Side-chain swaps in a nanobody designed against ElaA

The target, protein ElaA from Enterobacterales: MDGDDLVGDNRHILGWHQDELVAYARILKSDNESDPVVIGRVIVSDAWRGAKLGQQLMAKTLESCGRHWPDKPLYLGAQAHLQPFYARFGFIPVTDVYDEDGIPHRGMAREVHQA

The starting binder, a nanobody (VHH): QGQLVESGGGLVQPGGSLRLSCADAGSFDSAIIIGWYRQAPGKERELVARIFARSDIKYADFVKGRFTISRDNAKSTLYLQMNSLKPEDTAMYYCAKIIYRFPYNRKDYWGQGTRVTVSA

A model of the two together, with the target as the first chain:
């Protein structure tokens, strides 16, 4: 995005267009060695929906997770219609479809230690 | 709760082998993590091995290639093949599955454990 930055730390990735927050992802990390890092609240505003802003948000989020927790797998709850989008980043479905706030969702995971 | 039942523990000499089994009356298909944990007397429970998602396997550092975790989804069974056993492996071994549904709910299911004793 021209003049806009994705700003992130180890817990948040924020995307701005001028003064408007247009993209947001939250990173939830457990101290448990067996647990995944959970990516939560992946939101891209309707005005900016498209593969480009969503791809940038996910790329930044994955970069942050890989830098901070290179050995941790990732988990997120995806809206069911967005499964193909997350699949491009290596996420696979790992739950049945479930309802969340009237919208179908599916848990998806990105493995690190492949057999 | 899905009921997890461990079996296959026992008394074995150092260098010996055991195969632990964990049968799930429910299904491992809903679990994001399935794994083996152990607890020796006076110590905290610790990870031995777990499978995340489909095939992401993590072993504790102390395993050092001696144990192998595997699953048979058709039989709803999780296995731990333990080779080259040492007295330090003496513990109660627990099977666990974790159902994790962001953002609202993590549920841990544990078996009652199977005892492994490695005695010189």
């Amino acid at each position: 995005m021209d003049g806009d930055d994705l700003v992130g730390d180890n817990r948040h990735i924020l995307g701005w267009h001028q003064d408007e927050l247009v993209a947001y992802a939250r990173i939830l990390k457990s101290d448990n060695e067996s647990d995944p890092v959970v990516i939560g609240r992946v939101i891209v505003s309707d005005a900016w929906r498209g593969a480009k802003l969503g791809q940038q948000l996910m790329a930044k989020t994955l970069e942050s997770c890989g830098r901070h927790w290179p050995d941790k797998p990732l988990y997120l709850g995806a809206q069911a219609h967005l499964q193909p989008f997350y699949a491009r980043f290596g996420f696979i479905p790992v739950t049945d479809v479930y309802d969340e706030d009237g919208i179908p969702h599916r848990g998806m995971a990105r493995e690190v230690h492949q057999a | 709760q899905g009921q997890l039942v461990e079996s296959g523990g026992g008394l074995v000499q150092p260098g010996g082998s055991l195969r632990l089994s964990c049968a799930d009356a429910g299904s491992f298909d809903s679990a994001i993590i399935i794994g083996w944990y152990r607890q020796a007397p006076g110590k905290e429970r610790e990870l031995v091995a777990r499978i995340f998602a489909r095939s992401d396997i993590k072993y504790a550092d102390f395993v050092k290639g001696r144990f192998t975790i595997s699953r048979d989804n058709a039989k709803s069974t999780l296995y731990l093949q333990m080779n080259s056993l040492k007295p330090e492996d003496t513990a109660m071994y627990y099977c666990a599955k974790i159902i994790y549904r962001f953002p609202y709910n993590r549920k841990d299911y544990w078996g009652q454990g199977t005892r492994v004793t490695v005695s010189a």

The site spans several target strands, which carry V38, Y75, Y98 and A109, and neighboring loops, including E33 to P36, I92 to D96 and the stretch around E111. It mixes hydrophobic and acidic side chains, and the binder meets it with its three CDR loops and part of its framework. Residues are numbered sequentially along each chain, with no antibody scheme. Every structure and outcome here is computed, and none comes from a binding experiment.

Binder I32, in CDR1, rests against target Y75. What does the swap I32M do?

Prediction: It is neutral, and the starting design stays. M32 touches target P36 as well as Y75, but the binder shifts, gaining backbone hydrogen bonds at target V94 and D96 while its framework leaves target S34. These changes may cancel out.

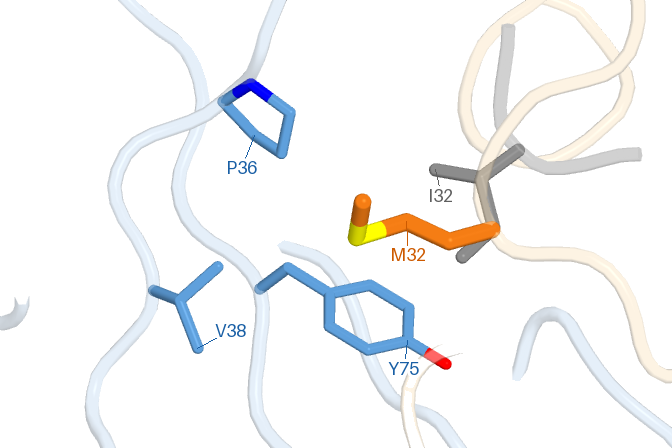
I32M beside target P36, V38 and Y75, with the old side chain gray, the new one orange and target residues blue. The close-ups each come from a single predicted structure, whose polar contacts are dashed; the text follows the consensus of the predictions, so the two can differ.

Binder S55, in CDR2, hydrogen bonds to target E111, while R101, in CDR3, grazes target Y98. How does a mutant with S55Y and R101M fare?

Prediction: It scores far below the start and cannot be placed reliably on the target. Tyrosine may be too bulky to replace serine beside E111, though either swap could be responsible.

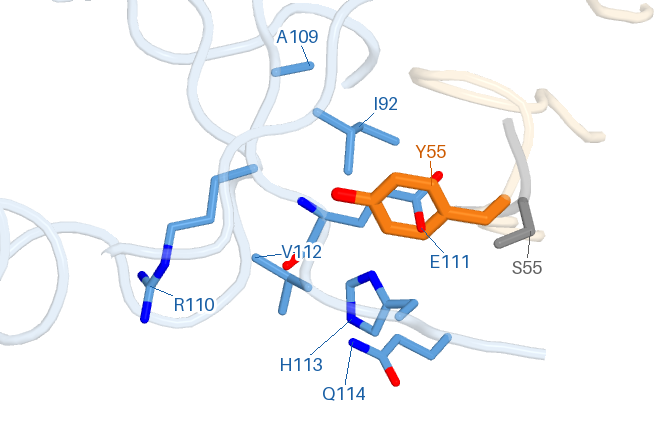
S55Y laid onto the earlier pose, near target I92, E111 and H113.

Binder I33, in CDR1, brushes target S34 to P36, and K58, in CDR2, forms a salt bridge with target E33. What follows from I33R with K58G?

Prediction: A large loss, with no dependable binding arrangement. Glycine cannot keep the salt bridge, and arginine may crowd the same loop, but their effects cannot be separated.

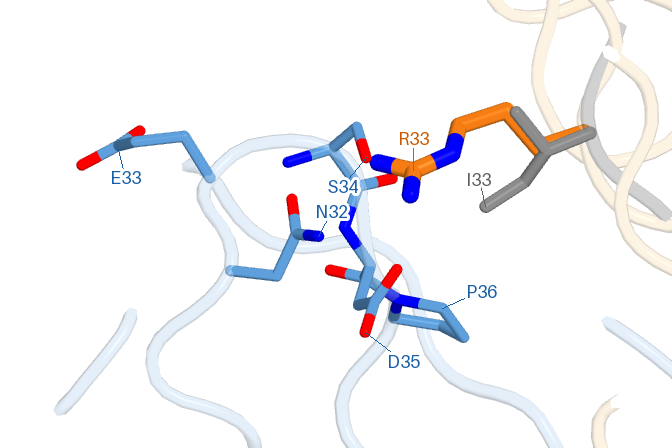
I33R overlaid on the earlier pose, beside target E33 to P36.

Binder A53, in CDR2, lies against target E111, and binder R101 lightly touches target Y98. What happens with A53G and R101N together?

Prediction: The pair is neutral and is not kept. G53 only skims target V94 and E111, and N101 has no lasting contact. Neither original side chain seems essential here.

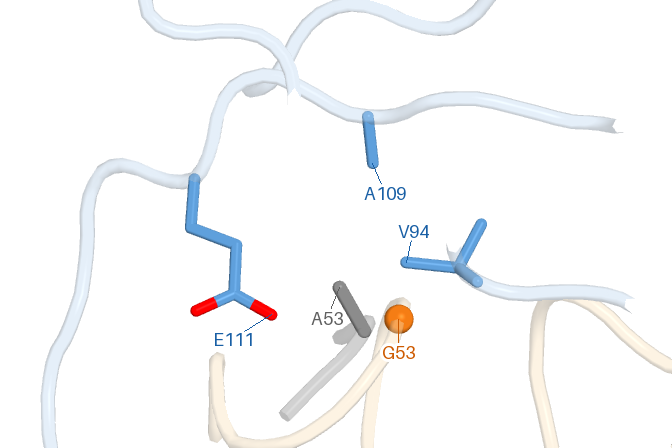
A53G with target V94, A109 and E111.

What if binder R101, at the edge of target Y98, takes the single swap R101D?

Prediction: This is computed to be strongly unfavorable, leaving the binder's placement uncertain. The similarly sized asparagine is tolerated alongside A53G, so the likely trouble is adding negative charge near an acidic surface that includes target D96.

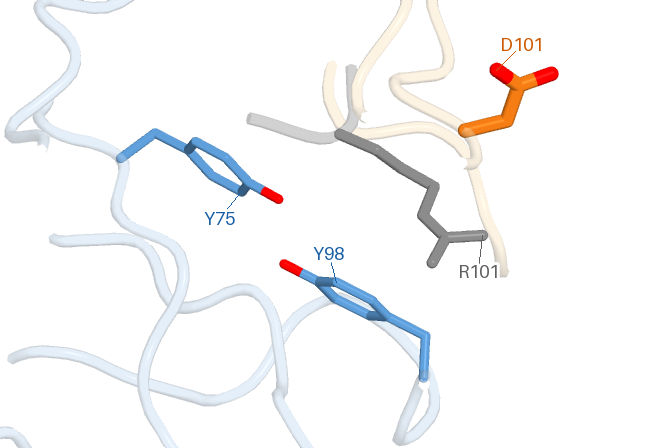
R101D laid onto the earlier pose, with target Y75 and Y98.

In CDR2, R50 hydrogen bonds to the backbone of target S34, while R54 leans on target I92 and bonds through its backbone to target E111. How do R50P and R54K do together?

Prediction: The mutant is strongly deleterious, and no clear complex emerges. Proline cannot supply arginine's hydrogen bond and may distort the backbone, although R54K could contribute too.

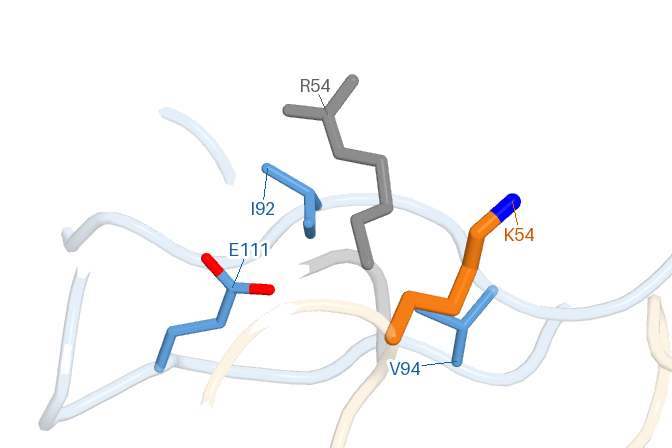
R54K set on the earlier pose, with target I92, V94 and E111.

Binder D56, in CDR2, nestles against target E111, V112 and H113, hydrogen bonding to the backbone of the latter two and to the histidine side chain. What is the effect of D56E?

Prediction: A large loss, with the binding mode unresolved. Glutamate keeps the charge but adds a carbon, which suggests that these hydrogen bonds depend on aspartate's exact reach.

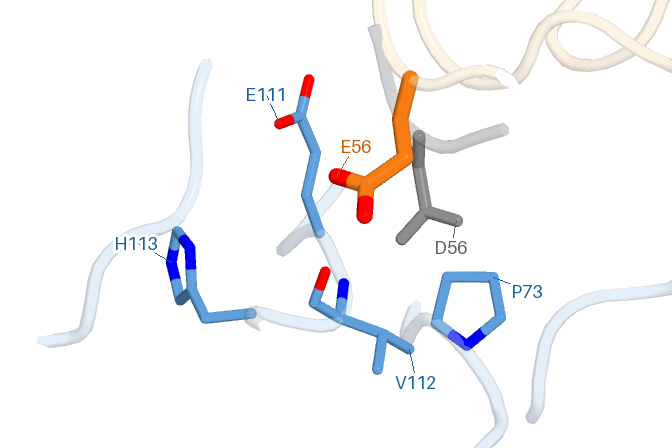
D56E among target P73, E111, V112 and H113.

The methyl group of binder A53 sits by target E111. How does A53L compare with the start?

Prediction: It scores far below, with no reliable fit. Since glycine is tolerated here in a paired swap, the position probably has room only for a small residue.

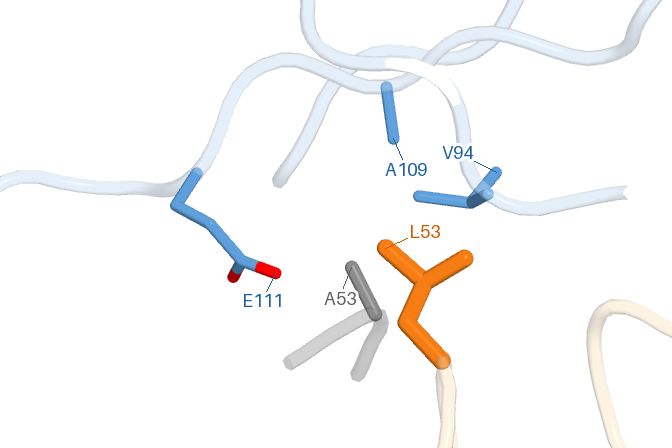
A53L near target V94, A109 and E111.

Binder D56 hydrogen bonds to target V112 and H113. What does D56Q do?

Prediction: The swap is strongly unfavorable, and the complex becomes uncertain. Glutamine has glutamate's extra length and also lacks the charge, so it probably cannot reproduce aspartate's bonds either.

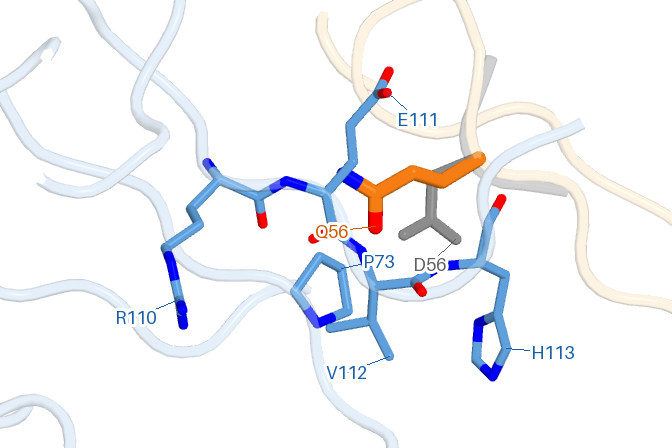
D56Q laid onto the earlier pose, beside target P73, V112 and H113.

Binder R54 lies against target I92, with its backbone bonded to target E111. What comes of R54L?

Prediction: A gain, and this mutant becomes the best design so far. L54 keeps both contacts, and framework L47 now also touches target E33. Leucine plausibly suits the hydrophobic I92 because it covers that surface without bringing a charge to it.

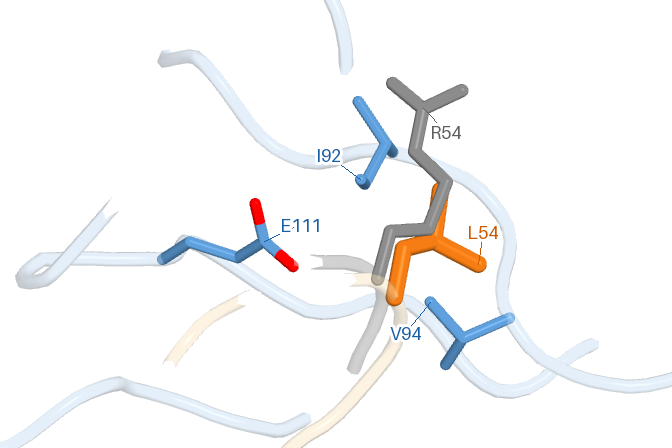
R54L with target I92, V94 and E111.

With L54 next door, binder A53 still contacts target E111. How does A53L fare in this setting?

Prediction: It falls far below the best design so far, again without a dependable placement. Changing the neighbor apparently opens no extra room.

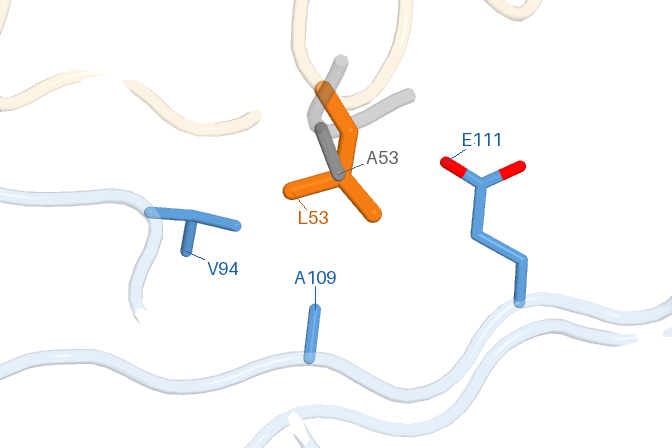
A53L beside target V94, A109 and E111.

Binder D56 now touches target P73 as well as E111 to H113, and R106, in CDR3, forms a salt bridge with target D35. What do D56V and R106Y do together?

Prediction: They are strongly deleterious, leaving no trustworthy model of the complex. Valine's side chain cannot hydrogen bond and tyrosine cannot form the salt bridge, so either could explain the result.

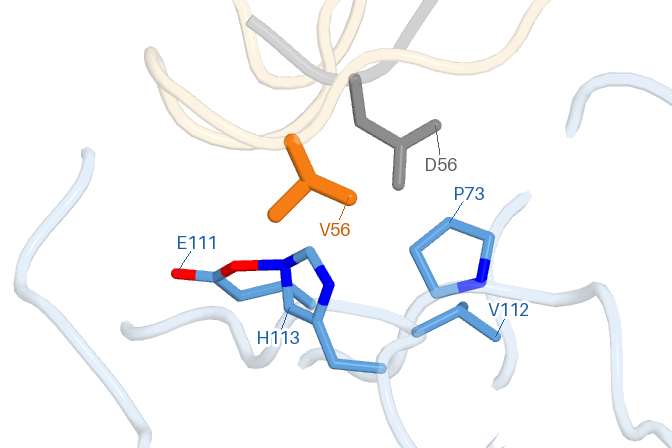
D56V with target P73, E111, V112 and H113.

Binder L54 covers target I92, whereas Y104, in CDR3, has no consistent partner. What is expected of L54F with Y104W?

Prediction: A large loss, and the binder's position is in doubt. Both swaps add bulk, so crowding is possible, but no contacts are available to show where.

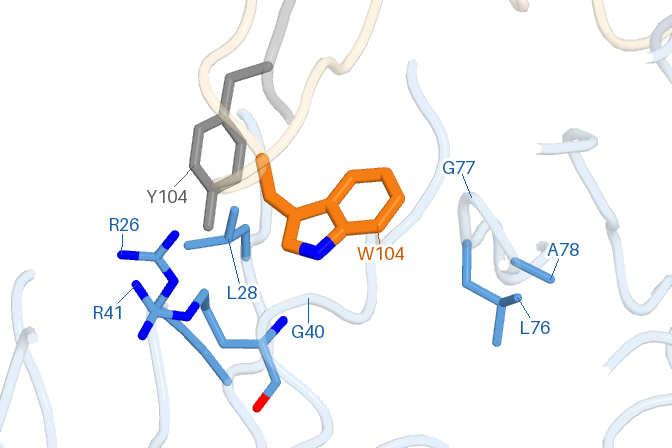
Y104W near target R26, L28, G40 and G77.

In the best design so far, binder I32 touches target Y75 and V94. Where does I32A rank?

Prediction: It scores below that design and is dropped. A32 keeps target Y75 but loses V94, and the framework lets go of target E33 and S34. Binder D29 gains a backbone hydrogen bond with target D96, which also brings like charges together. A larger hydrophobic residue, whether isoleucine or methionine, seems to fill this space better.

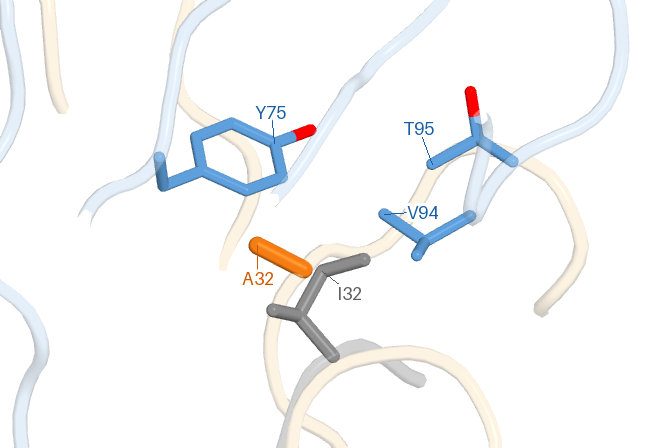
I32A with target Y75, V94 and T95.

Binder I33 skirts target S34 to P36, and binder D56 bonds along target E111 to H113. What happens with I33E and D56Y?

Prediction: The pair is computed to be strongly unfavorable, with no settled binding mode. Glutamate may repel target D35, and tyrosine is unlikely to mimic aspartate, though neither swap is tested alone.

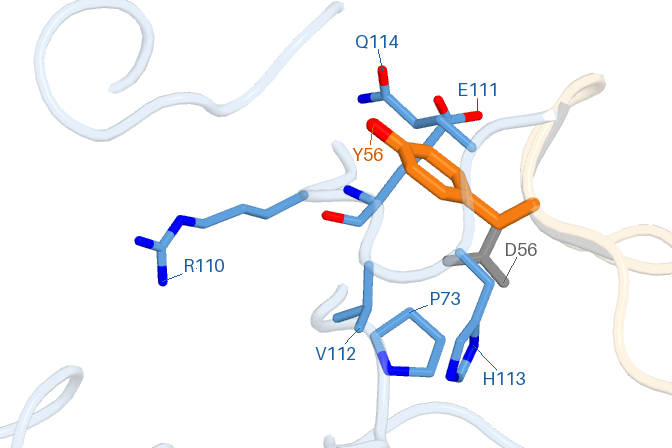
D56Y overlaid on the earlier pose, near target P73 and R110 to Q114.

Binder S55 and D56 both hydrogen bond to target E111, and D56 also reaches target V112 and H113. How does S55R with D56H fare?

Prediction: This mutant scores far below the best design so far and cannot be positioned with confidence. Larger side chains may disrupt the close approach these bonds need, even though arginine's charge complements E111.

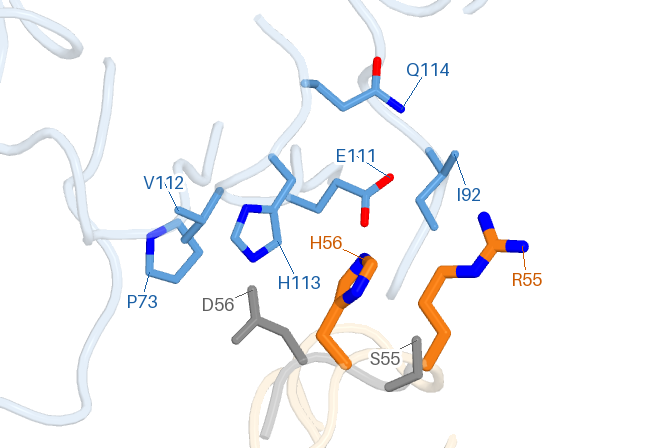
S55R and D56H with target P73, I92, E111 and H113.

Neither binder S30, in CDR1, nor binder Y104 holds a persistent contact with the target. What do S30G and Y104S do?

Prediction: Together they are beneficial, and both are carried forward with R54L. G30 grazes target V94, and S104 has no regular partner. The backbone of binder R101 gains a hydrogen bond to target Y75, while binder L47 and Y100 lose touch with target S34 and V38, respectively. Smaller residues may let the loops settle, but the contacts do not clearly explain the gain or assign it to either swap.

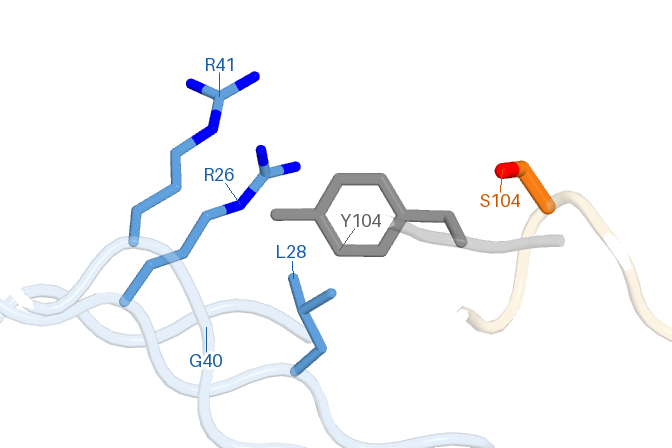
Y104S near target R26, L28, G40 and R41.

Binder Y100, in CDR3, rests on target Y75 and hydrogen bonds to it through the backbone. What is the effect of Y100W?

Prediction: The swap is computed to be favorable and is kept. W100 retains both interactions and reaches target V38. Binder F102 gains contact with target L28, and binder Y37 and L47 settle against target S34, although binder R101 loses its bond to Y75. The broader indole ring probably spans V38 and Y75 more fully.

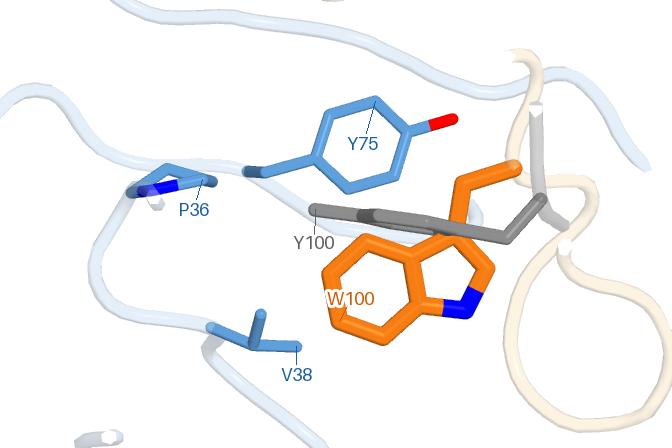
Y100W with target P36, V38 and Y75.

The best design overall carries S30G, R54L, Y100W and Y104S. It is predicted to rank far above the start, and its interface is modelled with confidence.

Its sequence: QGQLVESGGGLVQPGGSLRLSCADAGSFDGAIIIGWYRQAPGKERELVARIFALSDIKYADFVKGRFTISRDNAKSTLYLQMNSLKPEDTAMYYCAKIIWRFPSNRKDYWGQGTRVTVSA

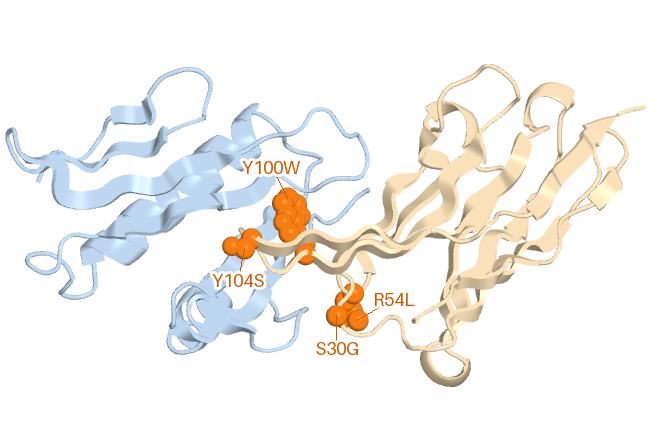
The final complex, with the target pale blue, the binder pale orange and side chains that differ from the start as orange spheres.

Against ElaA, the predictions favor a CDR2 that fits closely along target E111 and V112, with a small residue at 53, serine at 55 and aspartate at 56. Every mutant that replaces D56 is a large predicted loss, even with glutamate. Leucine at 53 is also to be avoided, and bulky residues at 55 are suspect, though tested only in pairs.

Over the hydrophobic surfaces, they favor leucine at 54 against target I92, isoleucine or methionine over alanine at 32 against target Y75, and tryptophan at 100 across target V38 and Y75. In the final model, binder F52 also covers target P36, P73, Y75 and A109, and binder F102 covers target L28, V38 and G40, though neither is varied. Small residues at 30 and 104 are favored as a pair, while enlarging 54 and 104 together is disfavored.

At the acidic and polar parts of the site, the favored design offers positive charges and hydrogen bond donors. Binder K58, R101 and R106 form modelled salt bridges with target E33, D96 and D35, respectively, binder Y37 and R50 bond to target S34, and binder S104 bonds to target E100. Most of these contacts are not tested singly, but the predictions favor keeping this pattern and avoiding a negative charge at binder position 101.